The starting design is a 90-residue helical minibinder that rests mainly its first two helices against the target, L-fucose mutarotase from Eubacteriales.

Target sequence: MLKHVSKQFTPELLRLIMEMGHGEKILISDANYPWRSMGCEHVHVPVEHIEELLEDILYFFPVDQAEADPVLMMESSLESGAFERYQKLLSKEEPCVTLKTVGRFDFYDRASQAVGVVVTADTTKGGNILITKGVVRE

Starting binder: SAGRRRIRREIHRAMQRIKDRLAPFLPTEFVYEILVLFLQAIDSDDDEELYREVLEVLEEESTADEETYREAAENVVEELEEIKEVIAEN

In silico complex, binder last:
């Protein structure tokens, strides 16, 4: 049952995801994230709720299982409820991967390594999520 | 689940095969347009519509002769049929 898998995918987003290598990182950013300073490729996907896009991405995008913290959010995601909602989606697709939080400035530092950013219209506090690509496995 | 991981793997492999087949005669941006059409077709179960949409892109944007790009459009539909079999098995 693969209904509605690709509603949010554009050719640009799919290209970014497919061309990423193992261990490279992608940021899915809220509306307020300072993505221009990152200096990497960007794609606009103006969803108001990152969960909608995240569900589609996690269906195809393998998450790294070698790093201790392959998927990160800001600590503020705990207060807003975004952490719990995204953890639920992540557990469905990657049950062996743990979602973790870091402080805001540590998040900026780690996200600076991303090779791409997906810029959304979501205004949820702490809704940014940094994901490390894994390998496609059996 | 193991079935979900197999389906994901096979979709990824199909997309890579389609990309590799199209890359010699189709600009990258249009290769990815066809890949999006392919992904959307998994849900729609409409092989004739996929063939028509893919052929339309290839007619306008490929550098290949008609025989070659028609075979490529048929290949995209064949890849979709294979994915549907994998889904039905899992």
């Amino acid at each position: 049952m693969l209904k509605h898998v690709s509603k949010q995918f554009t050719p640009e987003l799919l290209r970014l995801i497919m061309e990423m290598g193992h261990g490279e990182k992608i940021l899915i950013s809220d509306a307020n994230y300072p993505w221009r300073s990152m200096g990497c490729e960007h794609v606009h996907v103006p969803v108001e709720h990152i969960e909608e896009l995240l569900e589609d991405i996690l269906y195809f995008f393998p998450v790294d299982q070698a790093e201790a913290d392959p998927v990160l959010m800001m600590e503020s995601s705990l207060e807003s409820g975004a952490f719990e909602r995204y953890q639920k989606l992540l557990s469905k697709e990657e049950p062996c991967v743990t979602l973790k939080t870091v402080g805001r400035f540590d998040f900026y530092d780690r996200a600076s390594q991303a090779v791409g950013v997906v810029v959304t219209a979501d205004t949820t506090k702490g809704g940014n999520i940094l994901i490390t690509k894994g390998v496609v496995r059996e | 689940s193991a079935g979900r991981r197999r389906i994901r793997r096979e979709i990824h492999r199909a997309m890579q095969r389609i990309k590799d087949r199209l890359a010699p005669f189709l600009p990258t941006e249009f290769v990815y347009e066809i890949l999006v059409l392919f992904l959307q077709a998994i849900d729609s179960d409409d092989d004739e519509e996929l063939y028509r949409e893919v052929l339309e892109v290839l007619e306008e944007e490929s550098t290949a002769d008609e025989e070659t790009y028609r075979e490529a459009a048929e290949n995209v539909v064949e890849e979709l049929e294979e994915i549907k079999e994998v889904i039905a098995e899992n």

On the binder's first helix, Arg4 and Arg8 form salt bridges with target Glu93 and Glu94, while Ile11 meets target Phe60. On the second, Tyr32, Leu35, Val36 and Leu39 cover a largely nonpolar target surface that includes Pro11, Leu14 and Met18. All structures and binding changes here come from a model's predictions, not from measurements. Every swap is in the binder, and each mutant is compared with the parent sequence, the best design up to that point.

What follows from p.Ile7Leu and p.Thr28Tyr, at positions touching target Leu2 and Arg15, respectively?

Computed binding goes down. Binder Leu7 finds no steady partner, while Tyr28 still meets target Arg15. The lost nonpolar contact may matter, but the two swaps cannot be separated.

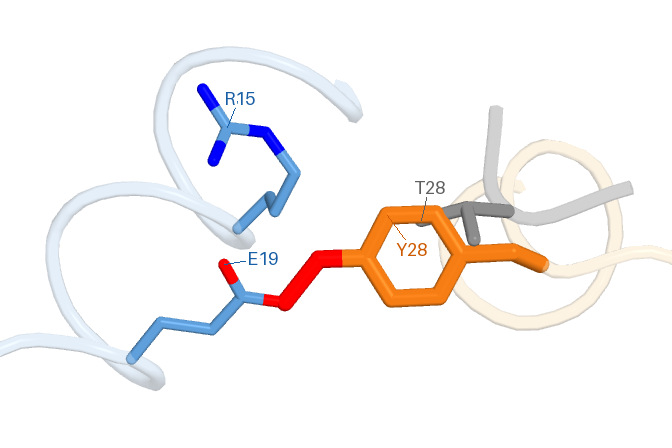
The p.Thr28Tyr swap beside target Arg15 and Glu19, with the old side chain gray, the new one orange and target residues blue. Each close-up shows one of several predicted models, with close polar atoms joined by dashes; the text follows the consensus of the predictions, so the two can differ.

On the second helix, binder Leu35 touches target Met18, and Leu39 lies against target Phe9, Leu14 and Phe60. How do p.Leu35Ser and p.Leu39Met fare?

The modelled interface deteriorates. The serine only grazes target Leu14, while the methionine keeps the old partners and adds target Val5. Flexible methionine may fit less well than leucine, though the contacts do not settle the cause.

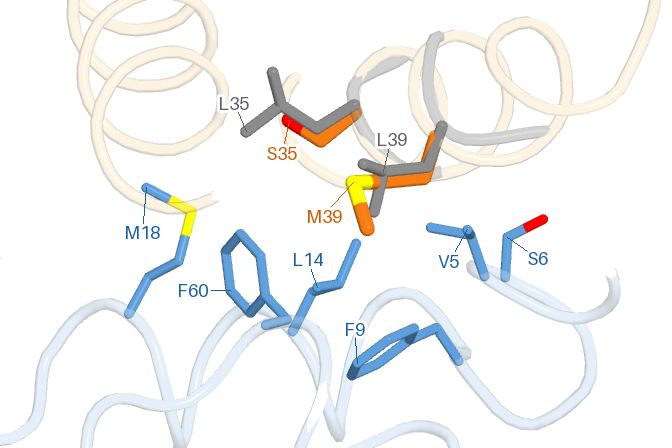
The p.Leu39Met and p.Leu35Ser swaps near target Phe9, Leu14, Met18 and Phe60.

Binder Arg4 contacts target Tyr59 and Glu93, and Val36 sits on target Thr10, Pro11 and Leu14. What do p.Arg4Met and p.Val36Ile do?

Predicted binding is essentially unchanged, and the parent sequence stays. Methionine gives up the salt bridge, while isoleucine extends to target Phe9. Either both changes matter little or they offset each other.

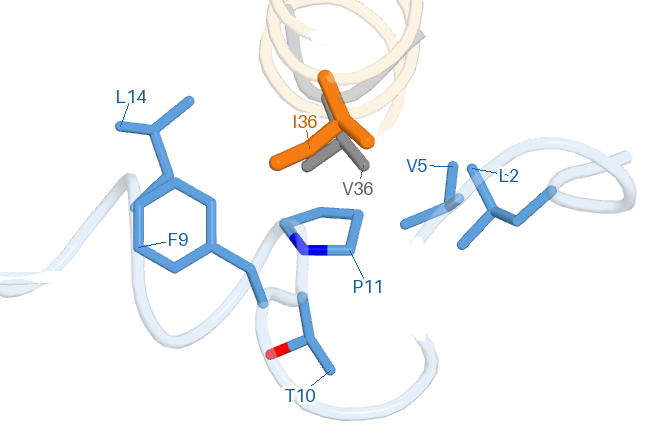
The p.Val36Ile swap with target Phe9, Thr10, Pro11 and Leu14.

Besides its salt bridge, binder Arg8 hydrogen-bonds to the backbone of target Leu58 and Tyr59. Binder Arg9 and Leu35 touch target Glu138 and Met18, respectively. What happens with p.Arg8Lys, p.Arg9Lys and p.Leu35Tyr?

This mutant is expected to be a weaker binder. Its Lys8 keeps the salt bridge but loses the bond to target Tyr59, Lys9 shifts to target Val136, and Tyr35 stays on target Met18. One possible reason is that lysine preserves arginine's charge without its broad array of hydrogen-bond donors.

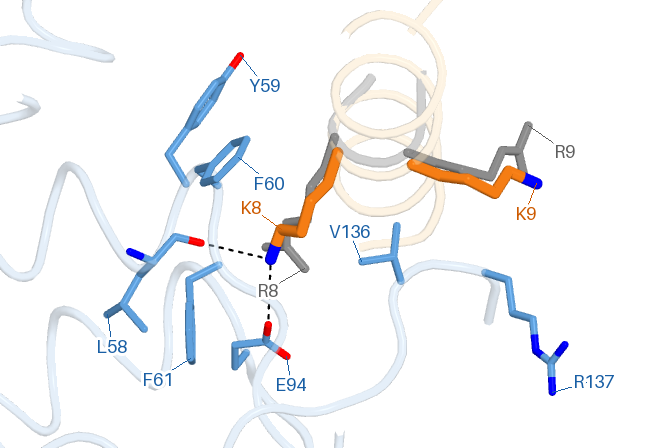
The p.Arg8Lys and p.Arg9Lys swaps near target Leu58, Tyr59, Glu94 and Val136.

On the first helix, binder Arg5 has no steady partner, Ile11 touches target Phe60, and His12 touches target Val136. What comes of p.Arg5Glu, p.Ile11Phe and p.His12Trp?

The modelled interface improves, and this mutant becomes the parent sequence. Binder Trp12 spreads across target Ile17, Met18, Phe60, Pro62 and Val136 and hydrogen-bonds to the Phe60 backbone. Binder Phe11 stays on target Phe60, while Glu5 sits near the like charge of target Glu94. The large indole filling a nonpolar site is the likeliest explanation, although it is not tested alone.

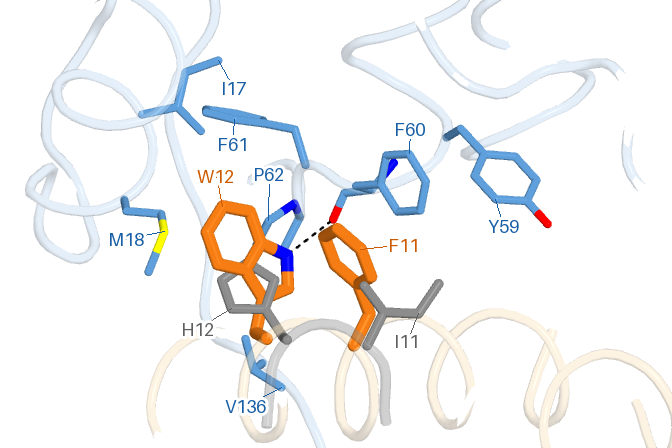
The p.His12Trp and p.Ile11Phe swaps among target Ile17, Met18, Phe60, Pro62 and Val136.

Binder Glu5 now lies near target Glu94, and Tyr32 covers target Pro11, Leu14, Arg15 and Met18. Where do p.Glu5Tyr and p.Tyr32Asp lead?

Computed binding goes down sharply. Binder Tyr5 hydrogen-bonds to target Gln65 and Glu94, but Asp32 reaches only target Pro11 and Arg15. A short, charged side chain probably cannot replace a ring over this nonpolar patch.

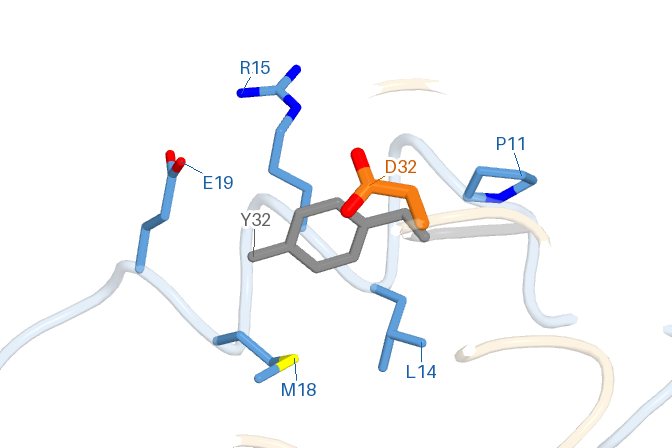
The p.Tyr32Asp swap with target Pro11, Leu14, Arg15 and Met18.

Binder Arg8 engages the target's backbone, Glu93 and Glu94; Glu33 touches target Pro11; and Leu39 meets target Phe9 and Leu14. What is the effect of p.Arg8His, p.Glu33Gln and p.Leu39Pro?

Predicted binding is reduced. Histidine bonds to the backbone of target Tyr59 but forms no salt bridge, and glutamine only skims target Pro11. Proline contacts target Phe9 and Phe60, yet tends to disrupt helices. Lost charge pairing and helix strain could both contribute.

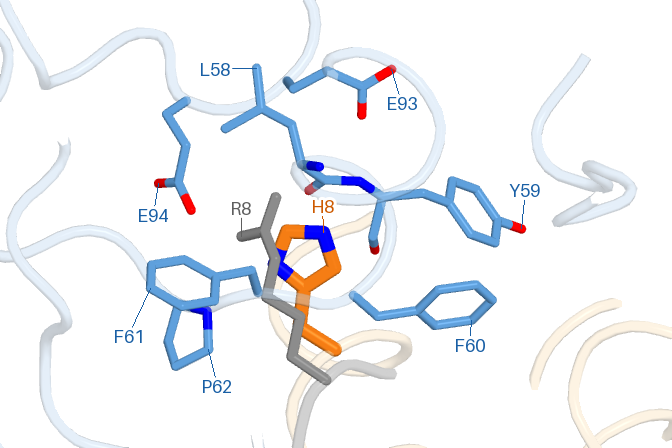
The p.Arg8His swap beside target Leu58, Tyr59, Phe60, Glu93 and Glu94.

What about p.Phe11Tyr and p.Arg13Tyr, where the phenylalanine rests on target Phe60 and the arginine pairs with target Glu138?

Together they are predicted to be harmless but bring no clear gain, so neither is kept. Binder Tyr11 touches target Tyr59 and Phe60, while Tyr13 just brushes target Val136. The salt bridge seems dispensable, unless the added ring contact compensates for it.

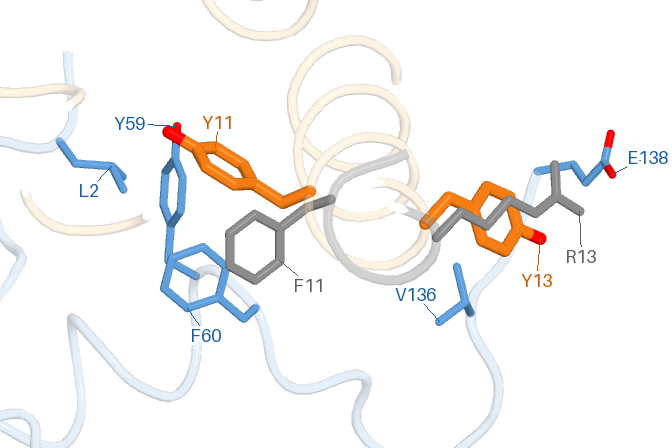
The p.Phe11Tyr and p.Arg13Tyr swaps near target Tyr59, Phe60, Val136 and Glu138.

Binder Arg9 lies along target Val136 and Glu138 and bonds to the Arg137 backbone, while Leu35 touches target Met18. How does a mutant with p.Arg9Phe and p.Leu35Gly compare?

It is expected to be a stronger binder and becomes the parent sequence. The new ring lies along target Val136, Arg137 and Glu138. Glycine makes almost no contact, but binder Gln16 and Lys19 now reach target Met18, and Trp12 reaches target Leu14. The ring may suit the target's tail, and removing the leucine may let the first helix settle differently; neither effect is isolated.

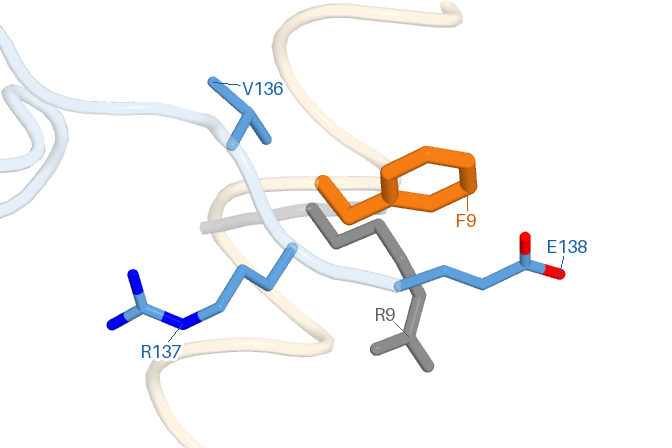
The p.Arg9Phe swap against target Val136, Arg137 and Glu138.

With binder Phe9 on that tail and Glu29 scarcely reaching target Pro11, what do p.Phe9Glu and p.Glu29Tyr bring?

The modelled interface deteriorates. Binder Tyr29 settles on target Pro11, but Glu9 retains only target Arg137, and binder Gln16 and Lys19 leave target Met18. Reduced coverage of the tail plausibly outweighs the new contact.

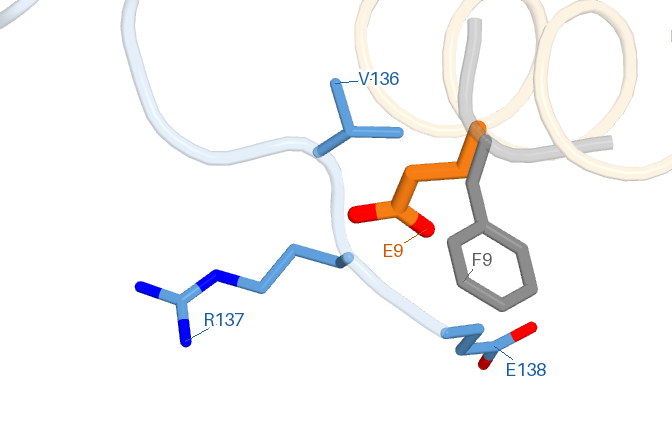
The p.Phe9Glu swap with target Val136, Arg137 and Glu138.

Binder Arg8 bonds to target Leu58, Tyr59 and Glu94, Phe11 meets target Phe60, and Val36 touches target Thr10 and Pro11. What results from p.Arg8Tyr, p.Phe11Ile and p.Val36Ile?

Predicted binding is greatly reduced. The isoleucines keep the old partners, but binder Tyr8 lacks the salt bridge and bonds to the backbone of target Phe60, while Trp12 loses its own bond there. Since p.Val36Ile appeared earlier in a neutral mutant, suspicion falls on the first helix, especially the loss of arginine.

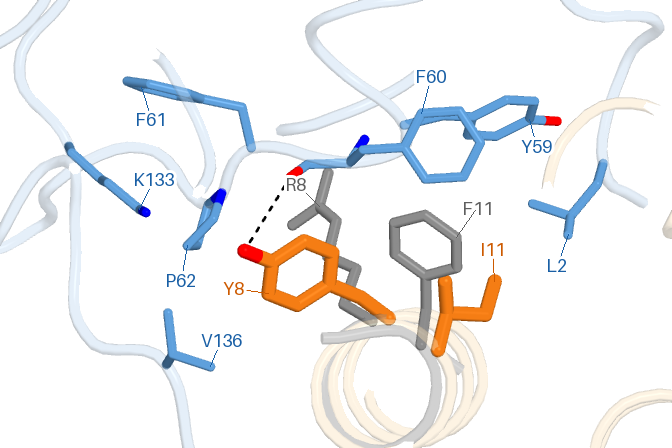
The p.Arg8Tyr and p.Phe11Ile swaps near target Phe60, Phe61, Pro62 and Val136.

Binder Arg8 holds that same polar network, Leu39 touches target Ser6, Phe9 and Phe60, and Gln40 meets target Ser6. How do p.Arg8Met, p.Leu39Ser and p.Gln40Tyr turn out?

The combination is predicted to be very harmful. Methionine lies against the target's Phe60 region without polar bonds, and serine retains only target Phe60. Tyrosine reaches target Leu2, Lys7 and the Phe9 backbone, apparently too little to replace the lost bonds and nonpolar coverage.

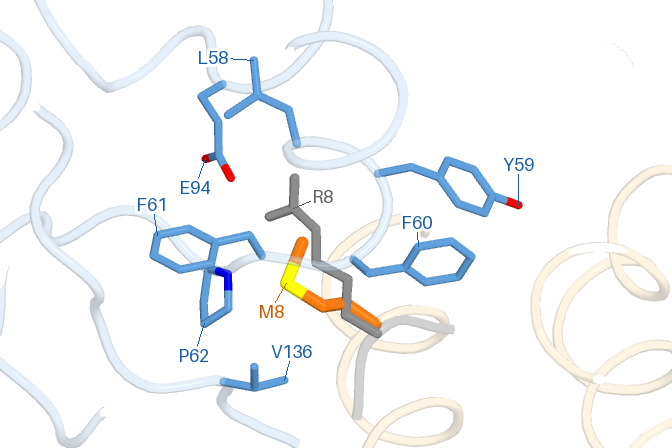
The p.Arg8Met swap among target Leu58, Tyr59, Phe60, Phe61 and Glu94.

Binder Ile7 grazes target Tyr59 and Phe60, Tyr32 covers its patch and hydrogen-bonds to target Glu19, and Gln40 touches target Ser6. What happens with p.Ile7Trp, p.Tyr32Glu and p.Gln40Leu?

Computed binding goes down steeply. Tryptophan reaches target His4, Tyr59 and Phe60, and leucine meets target Leu14, but binder Glu32 touches only the like-charged target Glu19. Losing the tyrosine is a likely cause, though the other swaps may also disturb the fit.

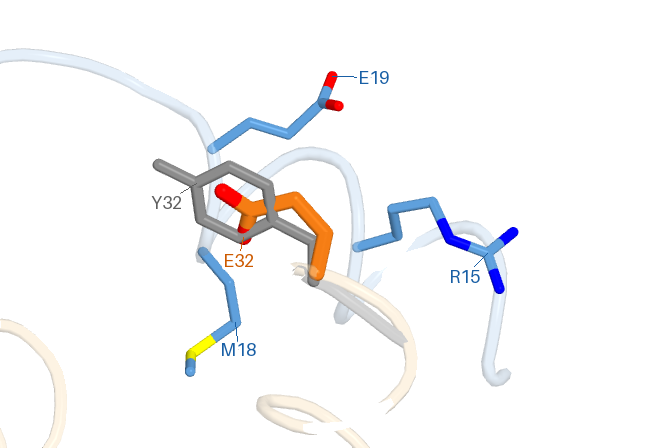
The p.Tyr32Glu swap near target Arg15, Met18 and Glu19, with the old binder laid onto the new pose.

In the current parent sequence, Glu5 pairs with target Arg137 and Lys19 touches target Met18. What do p.Glu5Ala and p.Lys19Leu change?

The mutant is expected to bind more weakly. Alanine cannot form the salt bridge, leucine has no steady partner, and binder Trp12 loses side-chain contact with target Leu14 and Phe60. These flanking positions may help seat the first helix.

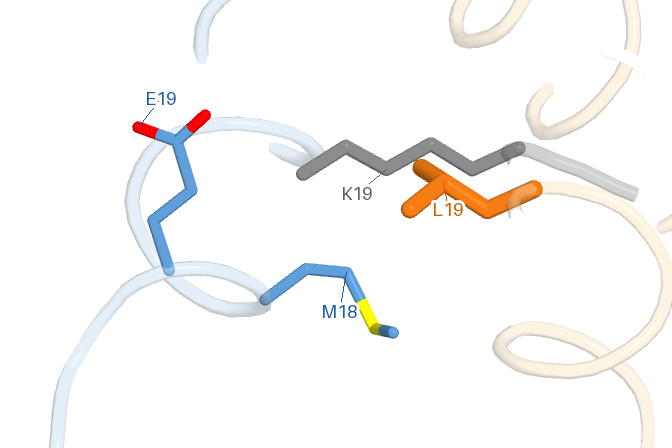
The p.Lys19Leu swap beside target Met18 and Glu19.

Binder Glu5 and Arg8 pair with target Arg137 and Glu94, respectively, and binder Phe9 covers the target's tail. What follows from p.Glu5Lys, p.Arg8Lys and p.Phe9Ala?

Predicted binding is reduced. Binder Lys8 keeps its salt bridge and bonds to the backbone of target Leu58 and Phe61, but Lys5 and Ala9 hardly engage the target. A looser hold on the tail may explain part of the decline.

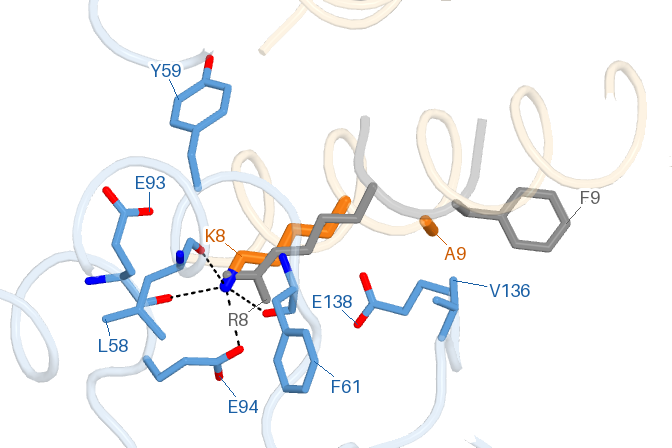
The p.Arg8Lys and p.Phe9Ala swaps with target Leu58, Phe61, Glu94, Val136 and Glu138.

How do p.Phe9Tyr and p.Leu39Phe fare, given that the old ring spans target Val136 to Glu138 and the leucine touches target Ser6, Phe9 and Phe60?

The modelled interface deteriorates. Tyrosine keeps the tail contacts and binder Phe39 meets target Val5, Phe9 and Phe60, yet binder Gln16 and Lys19 lose target Met18. Added bulk may shift the binder, but the local contacts offer no clear explanation.

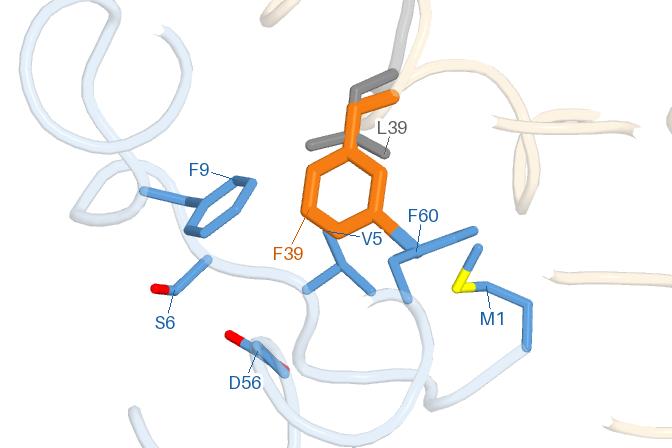
The p.Leu39Phe swap among target Val5, Ser6, Phe9 and Phe60.

Binder Phe11 rests on target Phe60, and Tyr32 contacts target Pro11, Leu14, Arg15, Met18 and Glu19. What comes of p.Phe11Leu with p.Tyr32Glu?

This mutant is expected to be a far weaker binder. The model cannot place it reliably, so no new contacts can be read. The result fits the earlier declines when an acid replaced this tyrosine, although the leucine may contribute.

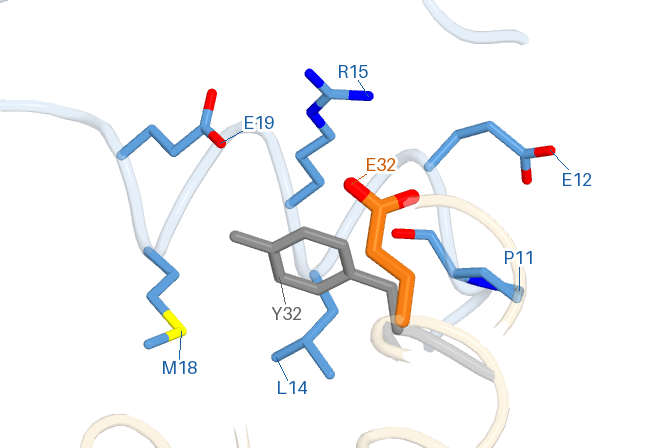
The p.Tyr32Glu swap near target Pro11, Leu14, Arg15, Met18 and Glu19, with the mutant laid onto the parent's pose.

With those two rings placed as before, and binder Arg4 against target Tyr59 and Glu93, what do p.Arg4Ala, p.Phe11Asn and p.Tyr32Arg do?

Computed binding falls a long way, and the binder's position is again uncertain. Positive charge at binder position 32 brings no rescue in this combination, suggesting that the missing aromatic surface matters more than the sign of the charge.

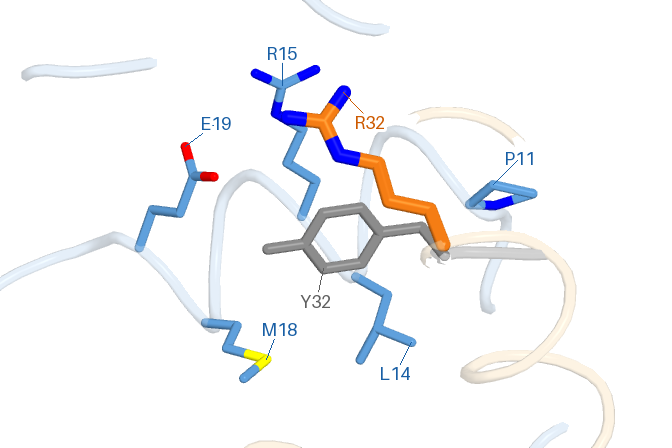
The p.Tyr32Arg swap beside target Pro11, Leu14, Arg15, Met18 and Glu19, with the mutant laid onto the parent's pose.

The best design overall carries p.Arg5Glu, p.Arg9Phe, p.Ile11Phe, p.His12Trp and p.Leu35Gly. Its predicted binding is much improved over the start, and its interface is modelled with confidence.

Final binder: SAGRERIRFEFWRAMQRIKDRLAPFLPTEFVYEIGVLFLQAIDSDDDEELYREVLEVLEEESTADEETYREAAENVVEELEEIKEVIAEN

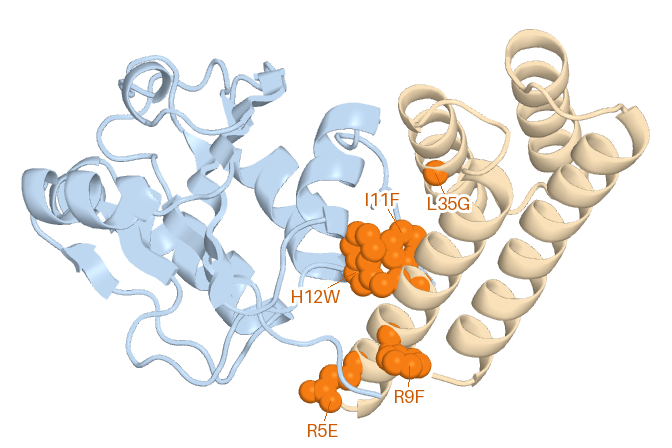
The whole final complex, with the target pale blue, the binder pale orange and side chains that differ from the start as orange spheres.

For this target, the predictions favor aromatic coverage beside a polar anchor. On the binder's first helix, that means arginine at position 8 for the backbone of target Leu58 and Tyr59 and the charge of Glu94, and tryptophan at 12 among target Leu14, Ile17, Met18, Phe60 and Val136. They also favor an aromatic ring at binder position 11 against target Phe60, and phenylalanine at 9 along the target's tail. Binder Glu5 and Lys19 appear to lend support through target Arg137 and Met18.

On the second helix, the predictions favor tyrosine at 32 over the target surface from Pro11 to Glu19, and leucine at 39 against target Phe9 and Phe60, while position 35 can be as small as glycine. They disfavor charged residues at binder position 32, replacing Arg8 or Leu39, and trading the ring at 9 for a small or acidic side chain. Because every mutant combines swaps, these preferences are inferences, best supported at positions 8 and 32.